Side-chain swaps in a minibinder against a DUF3144 domain-containing protein

The target is a DUF3144 domain-containing protein from Alphaproteobacteria, with the sequence: MPDDIDNLNRKSRRAAAKTEGALDTMAFLKLADKFIDVANRENRNIKASDVHMAFLFAAARYNAHVAKNVLDVDNHEVFVKEMAEQYKEMLRQHLGDESLEPKQEKPAAKPSKPEDFLAD

The starting binder is: SNQQNPIILIQLFLLFMTIIAFRTAVSKAKGNPAKAAKARALLKQARRMLAEIPDTPYSRRRKRKYARQIDRLERKLRAL

Here is the predicted structure of the unmutated complex.
Amino acid sequence: MPDDIDNLNRKSRRAAAKTEGALDTMAFLKLADKFIDVANRENRNIKASDVHMAFLFAAARYNAHVAKNVLDVDNHEVFVKEMAEQYKEMLRQHLGDESLEPKQEKPAAKPSKPEDFLAD
Amino acid sequence: SNQQNPIILIQLFLLFMTIIAFRTAVSKAKGNPAKAAKARALLKQARRMLAEIPDTPYSRRRKRKYARQIDRLERKLRAL
């Protein structure tokens, strides 16, 4: 039994590396910034309030796909409530972020890295 | 410091997603050795992720909530 646990360490390490996203916060941020870049490009021709509503609709649709087909969640209403709470916390955190100072929309903003966004 | 809060928020969100996966694996584990093994692996992952999140006034309530959820799911898993 102890010997089985020692052999498990190598396989568990590989499995843990695949399932652990804890060290992927930078990758998470880079991915989120790619979506923001798309929204900023659309904002060149579509007012920001319409762009953000479409963004929210798309997020809800993709989250539903994840719940049904990726995670196979048993209770959809529990998932809805828990995701809504996550969104509320994220929105409150970002509304308190002073780097999101009020600013006029940029004309013809070039595709920029998420890092450039913090300059504004 | 408050500079940690955006990173802690991401860590809490990633832990939340792991807990959802853990809950689902537990719910399907009865009579299914592969799902039971997946649930045990997700338990270990969730515990590690919880421990890695700094305990601050910002995170404390959410960490306690998730700790309770993990504990409840572990008890369900053991009862199978």
């Amino acid at each position: 039994m102890p010997d089985d646990i020692d052999n498990l360490n190598r396989k568990s390490r590989r499995a843990a590396a695949k399932t652990e996203g804890a060290l992927d916060t930078m990758a998470f941020l880079k991915l989120a910034d790619k979506f923001i870049d798309v929204a900023n490009r659309e904002n060149r021709n579509i007012k920001a309030s319409d762009v953000h509503m479409a963004f929210l609709f798309a997020a809800a649709r993709y989250n539903a796909h994840v719940a049904k087909n990726v995670l196979d969640v048993d209770n959809h209403e529990v998932f809805v409530k828990e995701m809504a709470e996550q969104y509320k916390e994220m929105l409150r955190q970002h509304l308190g972020d002073e780097s999101l100072e009020p600013k006029q929309e940029k004309p013809a903003a070039k595709p920029s890295k998420p890092e450039d966004f913090l300059a504004d | 410091s408050n500079q940690q809060n955006p990173i802690i928020l991401i860590q809490l969100f990633l832990l939340f997603m792991t807990i959802i996966a853990f809950r689902t694996a537990v719910s399907k584990a009865k009579g299914n050795p592969a799902k039971a093994a997946k649930a045990r692996a997700l338990l270990k992952q969730a515990r590690r992720m919880l421990a890695e999140i700094p305990d601050t006034p910002y995170s404390r309530r959410r960490k306690r909530k998730y700790a309770r959820q993990i504990d409840r799911l572990e008890r369900k898993l053991r009862a199978l």

Every statement about binding rests on a computed assessment of a predicted structure, and nothing has been measured.

In the first round, P6K+L9I+F16L is a predicted gain for binding. Binder P6 only grazes target Q93, whereas the positively charged K6 forms a salt bridge with target D97. I9 keeps contact with target E89 and M90 but leaves Q93, and the smaller L16 keeps target E82 and Q86 while binder M17 takes up M83. No swap can be credited alone, and all three enter the parent sequence, the best design so far.

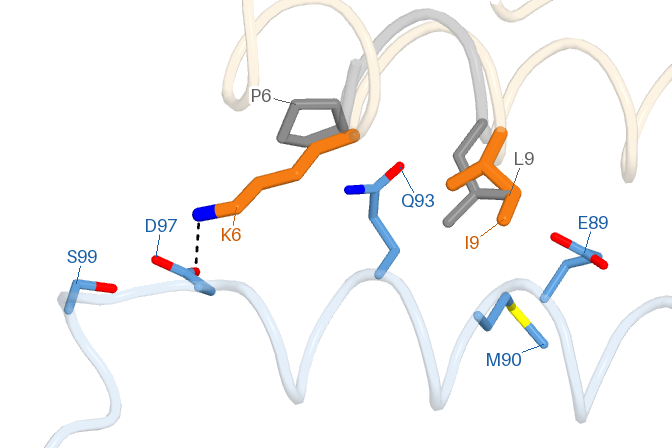
L9I and P6K near target E89, M90, Q93 and D97, with old side chains in gray, new ones in orange and target residues in blue. Dashes in these pictures mark polar contacts in a single prediction; a bond that most other predictions lack is treated as absent in the text.

Q69F, applied to this parent, yields a much looser predicted binder and is dropped. Both side chains merely skim target E82, so the ring finds no hydrophobic partner. Binder K65 gains a salt bridge to E82 while binder R23 loses its own, and binder I9 shifts from target E89 to Q93. These rearrangements do not clearly explain so large a loss.

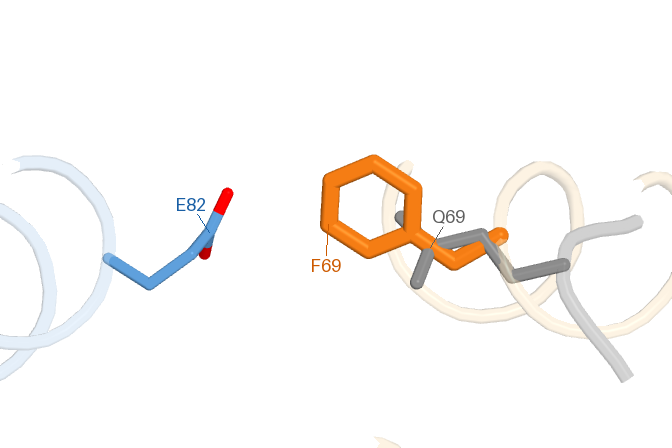
Q69F beside target E82.

The next round brings L14M, which outperforms the parent sequence in predicted binding. Binder L14 hardly reaches target F28, but M14 rests against both F28 and D24, probably because methionine is longer and more flexible. The binder also gains a backbone hydrogen bond between I9 and target Q86, although its L16 and Y66 lose hold of that glutamine. M14 is carried forward.

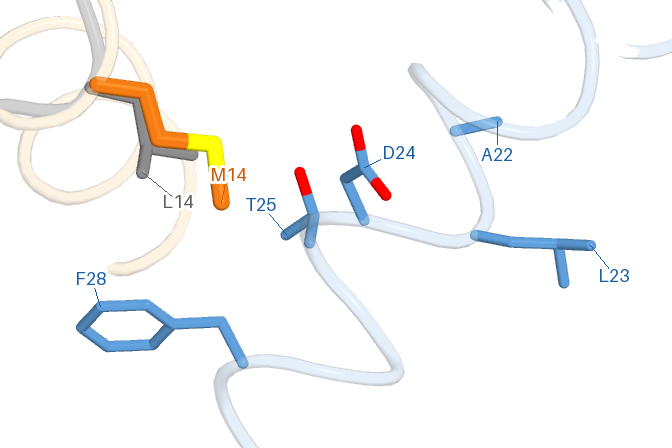
L14M with target D24, T25 and F28.

When the binder is modified through F13Y, its predicted affinity falls. Tyrosine meets the same target residues as phenylalanine, namely F28, M83, Q86 and M90, so the contacts show no cause. A plausible inference is that this largely hydrophobic pocket disfavors a hydroxyl that gains no hydrogen bond. The parent keeps F13.

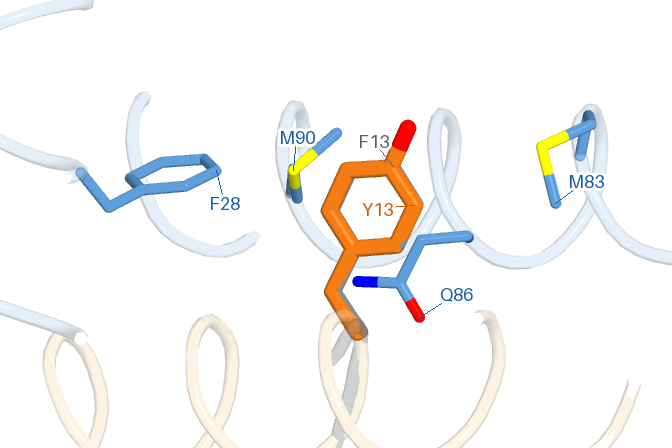
F13Y among target F28, M83, Q86 and M90.

Given K6S+I20L+R62Q, the variant is expected to fall far short of the parent sequence. S6, like K6 in this parent, has only a faint contact with the target, and L20 adds target L71 to the existing contact with F79. Q62, however, loses the hydrogen bond that the longer arginine makes to target Q86. Binder I7 and F13 also part from target T25 and M90, respectively. New polar contacts elsewhere apparently fail to compensate, and the set is discarded.

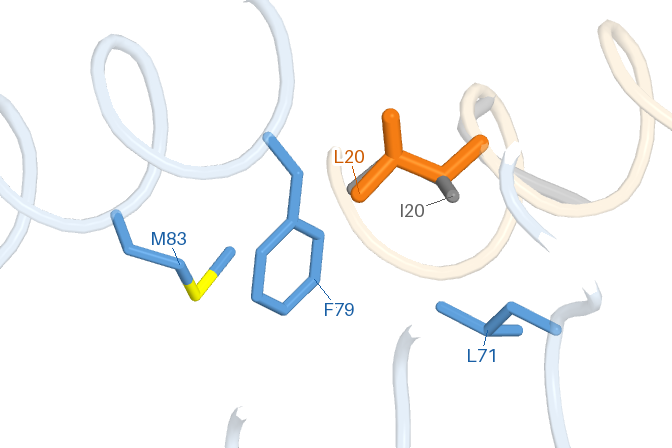
I20L near target L71, F79 and M83, with the old binder laid onto the new pose.

I9L+L16F makes predicted binding weaker. These swaps restore the starting residues, with L9 reaching target Q93 and F16 reaching target Q86. In exchange, the backbone hydrogen bond from position 9 to Q86 disappears, as does the contact of binder M17 with target M83. The larger ring may keep M17 from its partner, though neither swap is isolated. I9 and L16 stay.

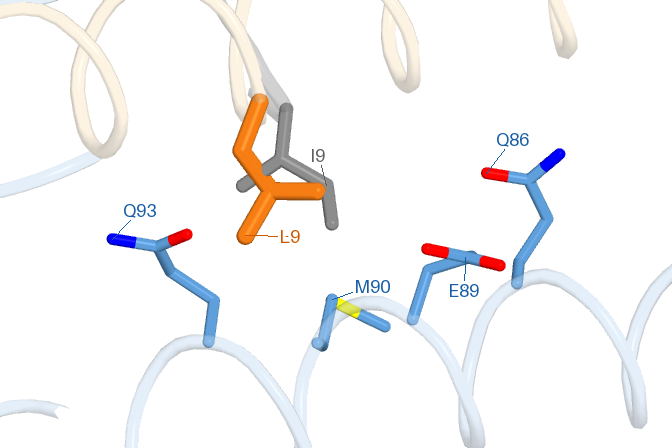
I9L with target Q86, E89, M90 and Q93.

K6T+L16H is a large predicted loss for binding, and the parent is unchanged. T6 hydrogen-bonds to target Q93, and H16 to target E82 and Q86. Yet target M83 loses contact with both position 16 and F13 of the binder. The added polar bonds may be poor payment for uncovering a hydrophobic side chain.

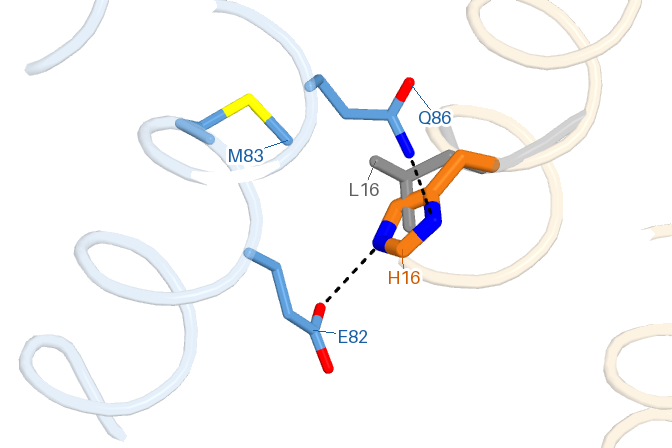
L16H beside target E82, M83 and Q86.

Applied together, F13I+I20L yields a far looser binder in the prediction. I13 retains target F28, Q86 and M90 but no longer reaches M83, while L20 again touches target L71 as well as F79. Backbone hydrogen bonds involving binder N2 and I9 are also lost. A branched aliphatic side chain probably fills the pocket at position 13 less well than a flat ring. Neither swap is kept.

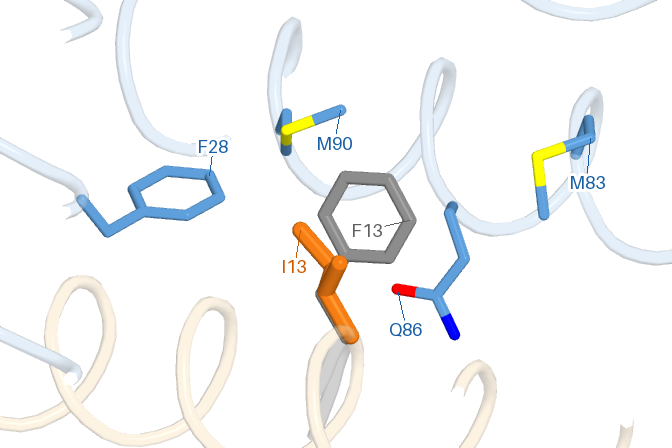
F13I among target F28, M83, Q86 and M90.

Set against the parent sequence, K6Q+L12Y+I20V underperforms by a wide predicted margin and is rejected. Q6 stays at the fringe of target Q93, H94 and D97, Y12 brushes target Q86 as leucine does, and V20 keeps target F79 while adding L71. The binder gives up a positive charge near D97, but the contacts leave the size of the loss unexplained.

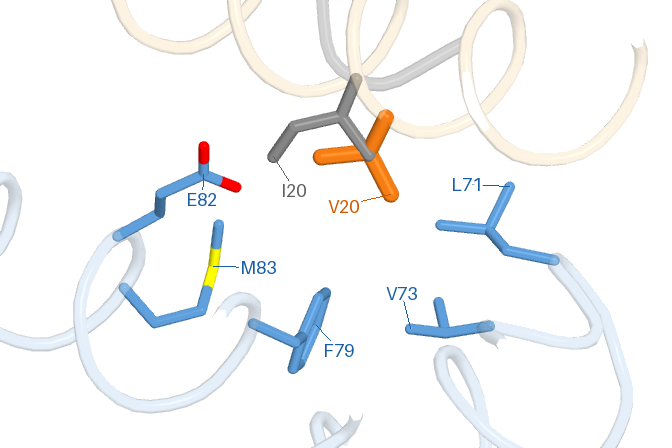
I20V near target L71, V73 and F79.

With I7M+R62A, the binder's modelled affinity falls. M7 extends the contact with target T25 to L29, but A62 is too short to hydrogen-bond to target Q86. Binder Y66 picks up a bond to that glutamine while binder I9 loses one. Removal of the arginine may outweigh the added hydrophobic contact, and the parent retains I7 and R62.

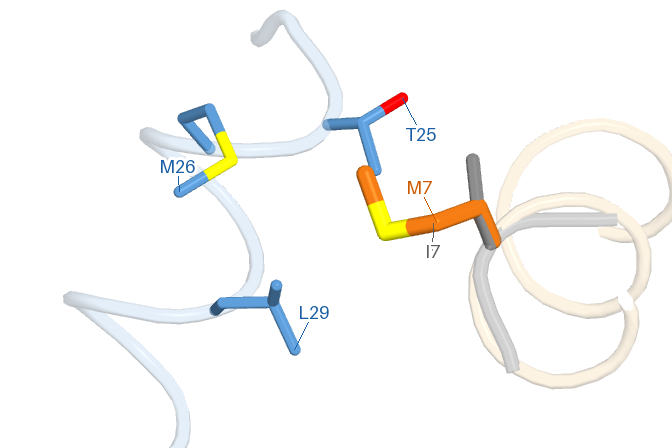
I7M beside target T25, M26 and L29.

Given T24S+Q45K, the variant is expected to surpass the parent sequence. Binder T24 only skirts the target's L71 to V73 stretch, whereas S24 hydrogen-bonds to the backbone of L71 and D72. Shedding a methyl group may let the hydroxyl approach more closely. Position 45 has no lasting target contact before or after, although a longer-range effect of the lysine's charge cannot be excluded. Both swaps join the parent.

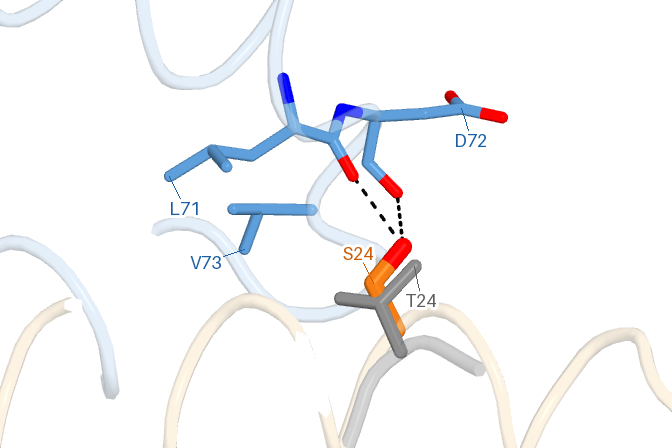
T24S with target L71, D72 and V73.

I7N+F13L+Q69N makes modelled binding much weaker. The polar N7 all but lets go of target T25, L13 fails to reach target M83, and N69 loses a marginal contact with target E82. The loss of M83 repeats what happens with isoleucine at position 13, again suggesting that the pocket needs a ring, though the other swaps may contribute. None is retained.

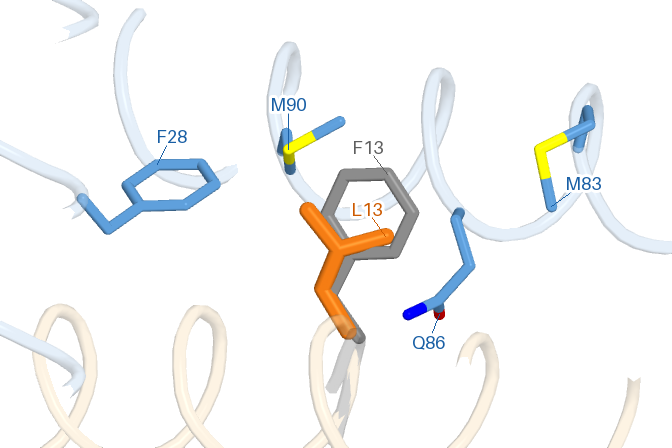
F13L among target F28, M83, Q86 and M90.

K6R+I9Q+T56V is a predicted loss for binding. In the current parent, K6 lies against target Q93 and D97 and forms a salt bridge with the latter. R6 preserves the bridge but fits less closely against D97. Q9 trades isoleucine's packing against target E89 for a hydrogen bond to its backbone, keeps M90 and adds Q93, while position 56 stays off the interface. A polar side chain may suit the surface of M90 less well. The parent stands.

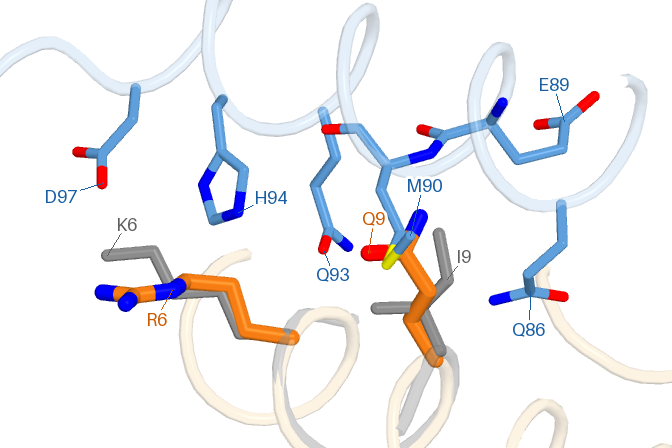
I9Q and K6R near target E89, M90, Q93 and D97.

I10T, applied alone, yields a looser predicted binder and is set aside. Binder I10 spans target T25, F28 and L29, whereas the smaller, more polar threonine misses L29. Binder I7 also slips off T25. This patch therefore appears to need a full-sized hydrophobic side chain.

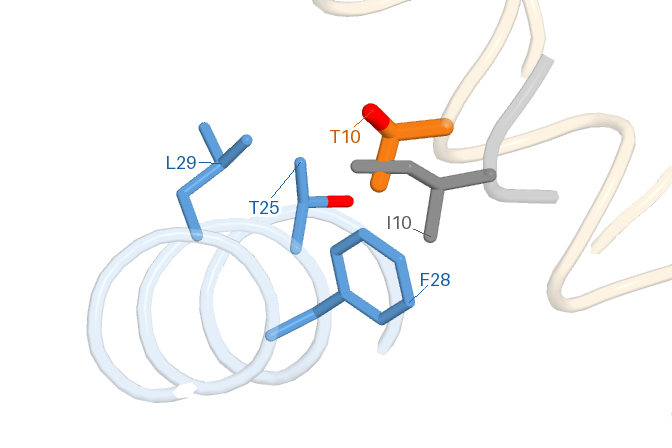
I10T with target T25, F28 and L29.

The combination I9L+L16F+I20V ranks below the parent sequence in predicted binding. L9 adds target Q93, V20 adds target L71, and F16 meets the same residues as leucine. Binder M17 once more loses target M83, and binder F13 loses target M90. The result echoes the earlier round with I9L+L16F, suggesting that contact with the target's methionines matters more than gains at the edges. The swaps are not adopted.

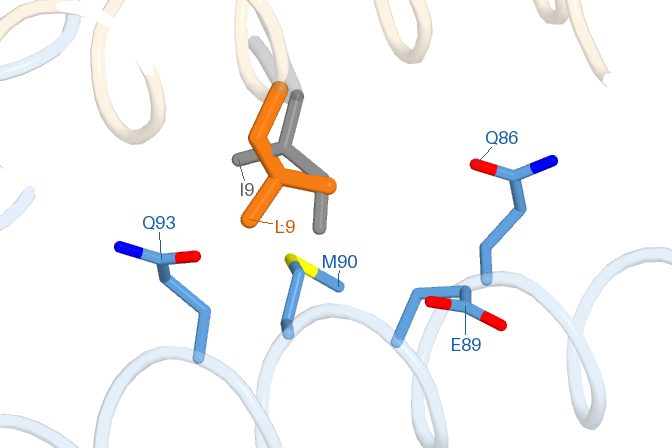
I9L beside target Q86, E89, M90 and Q93.

When S27V+R62A is introduced, the binder's expected affinity drops. Valine has no hydroxyl with which to repeat the hydrogen bond from binder S27 to target D74, and A62 again forfeits the bond to target Q86. Each swap removes a polar anchor, so either could account for the decline. Both original residues remain.

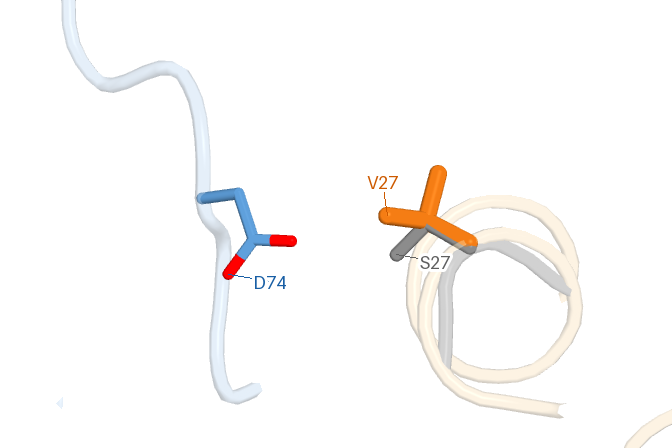
S27V beside target D74, with the old binder laid onto the new pose.

Given L12F+F13Y, the variant is expected to bind far less well than the parent sequence. F12, like leucine, makes only glancing contact with target Q86. Y13 holds target F28, M83 and Q86 but this time loses M90, while binder I20 gains target L71. Tyrosine is already unfavorable on its own, and a second ring beside it may worsen the fit. The pair is discarded.

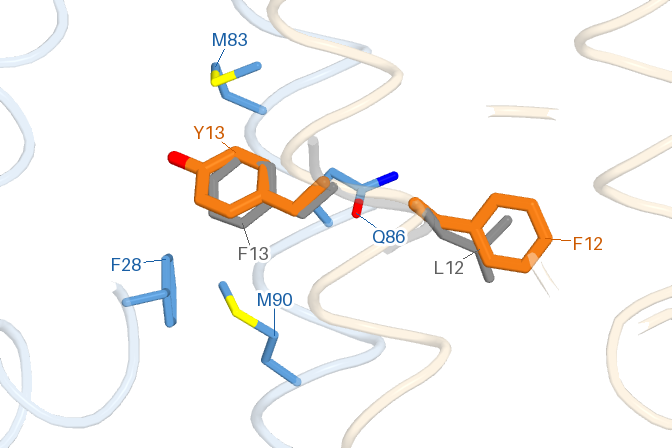
F13Y and L12F near target F28, M83, Q86 and M90.

N5L+R23W makes predicted binding far weaker, and the parent is kept. L5 settles against target Q93, which asparagine scarcely touches, and W23 lies across target V73, N75 and V78. Tryptophan, however, cannot replace the salt bridge from binder R23 to target E82, and binder I9 loses target E89. The same bridge vanishes with Q69F, which suggests, without proving, that it matters.

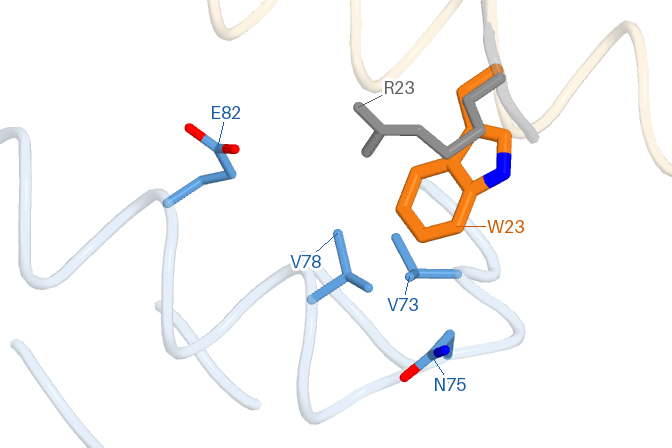
R23W near target V73, N75, V78 and E82.

The best design overall carries P6K+L9I+L14M+F16L+T24S+Q45K. Its interface is confidently modelled, and it is predicted to bind far better than the starting binder.

Its sequence is: SNQQNKIIIIQLFMLLMTIIAFRSAVSKAKGNPAKAAKARALLKKARRMLAEIPDTPYSRRRKRKYARQIDRLERKLRAL

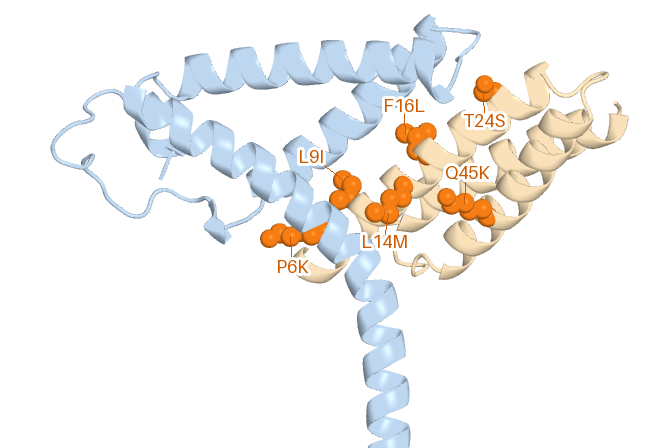
The final complex, with the target in pale blue, the binder in pale orange and side chains that differ from the start as orange spheres.

Against this target, the predictions favor a hydrophobic face on the binder's first helix, centered on F13 in the pocket formed by target F28, M83, Q86 and M90. Around it, binder I7, I10 and M14 cover target D24, T25, F28 and L29, while binder I9, L16, M17 and I20 cover target M90, M83 and F79. Single swaps support phenylalanine over tyrosine at position 13, isoleucine over threonine at 10 and methionine over leucine at 14.

At the acidic rim, the favored design pairs binder K6 with target D97, R23 with E82, and K28 with D72 and D74. Small hydroxyl side chains suit the target's loop, where binder S24 bonds to the backbone of L71 and D72 and binder S27 to D74. Binder Y58 and R62 add hydrogen bonds to target Q93 and Q86. These preferences are less certain, since they rest on combined swaps or on modelled contacts alone.

The predictions argue against shrinking the hydrophobic core or making it polar, uncovering target M83 or M90, removing binder R23 or R62, and placing rings at the peripheral binder positions 12 and 69. An added contact often comes with a predicted loss, so it is worth seeking only where the existing fit survives.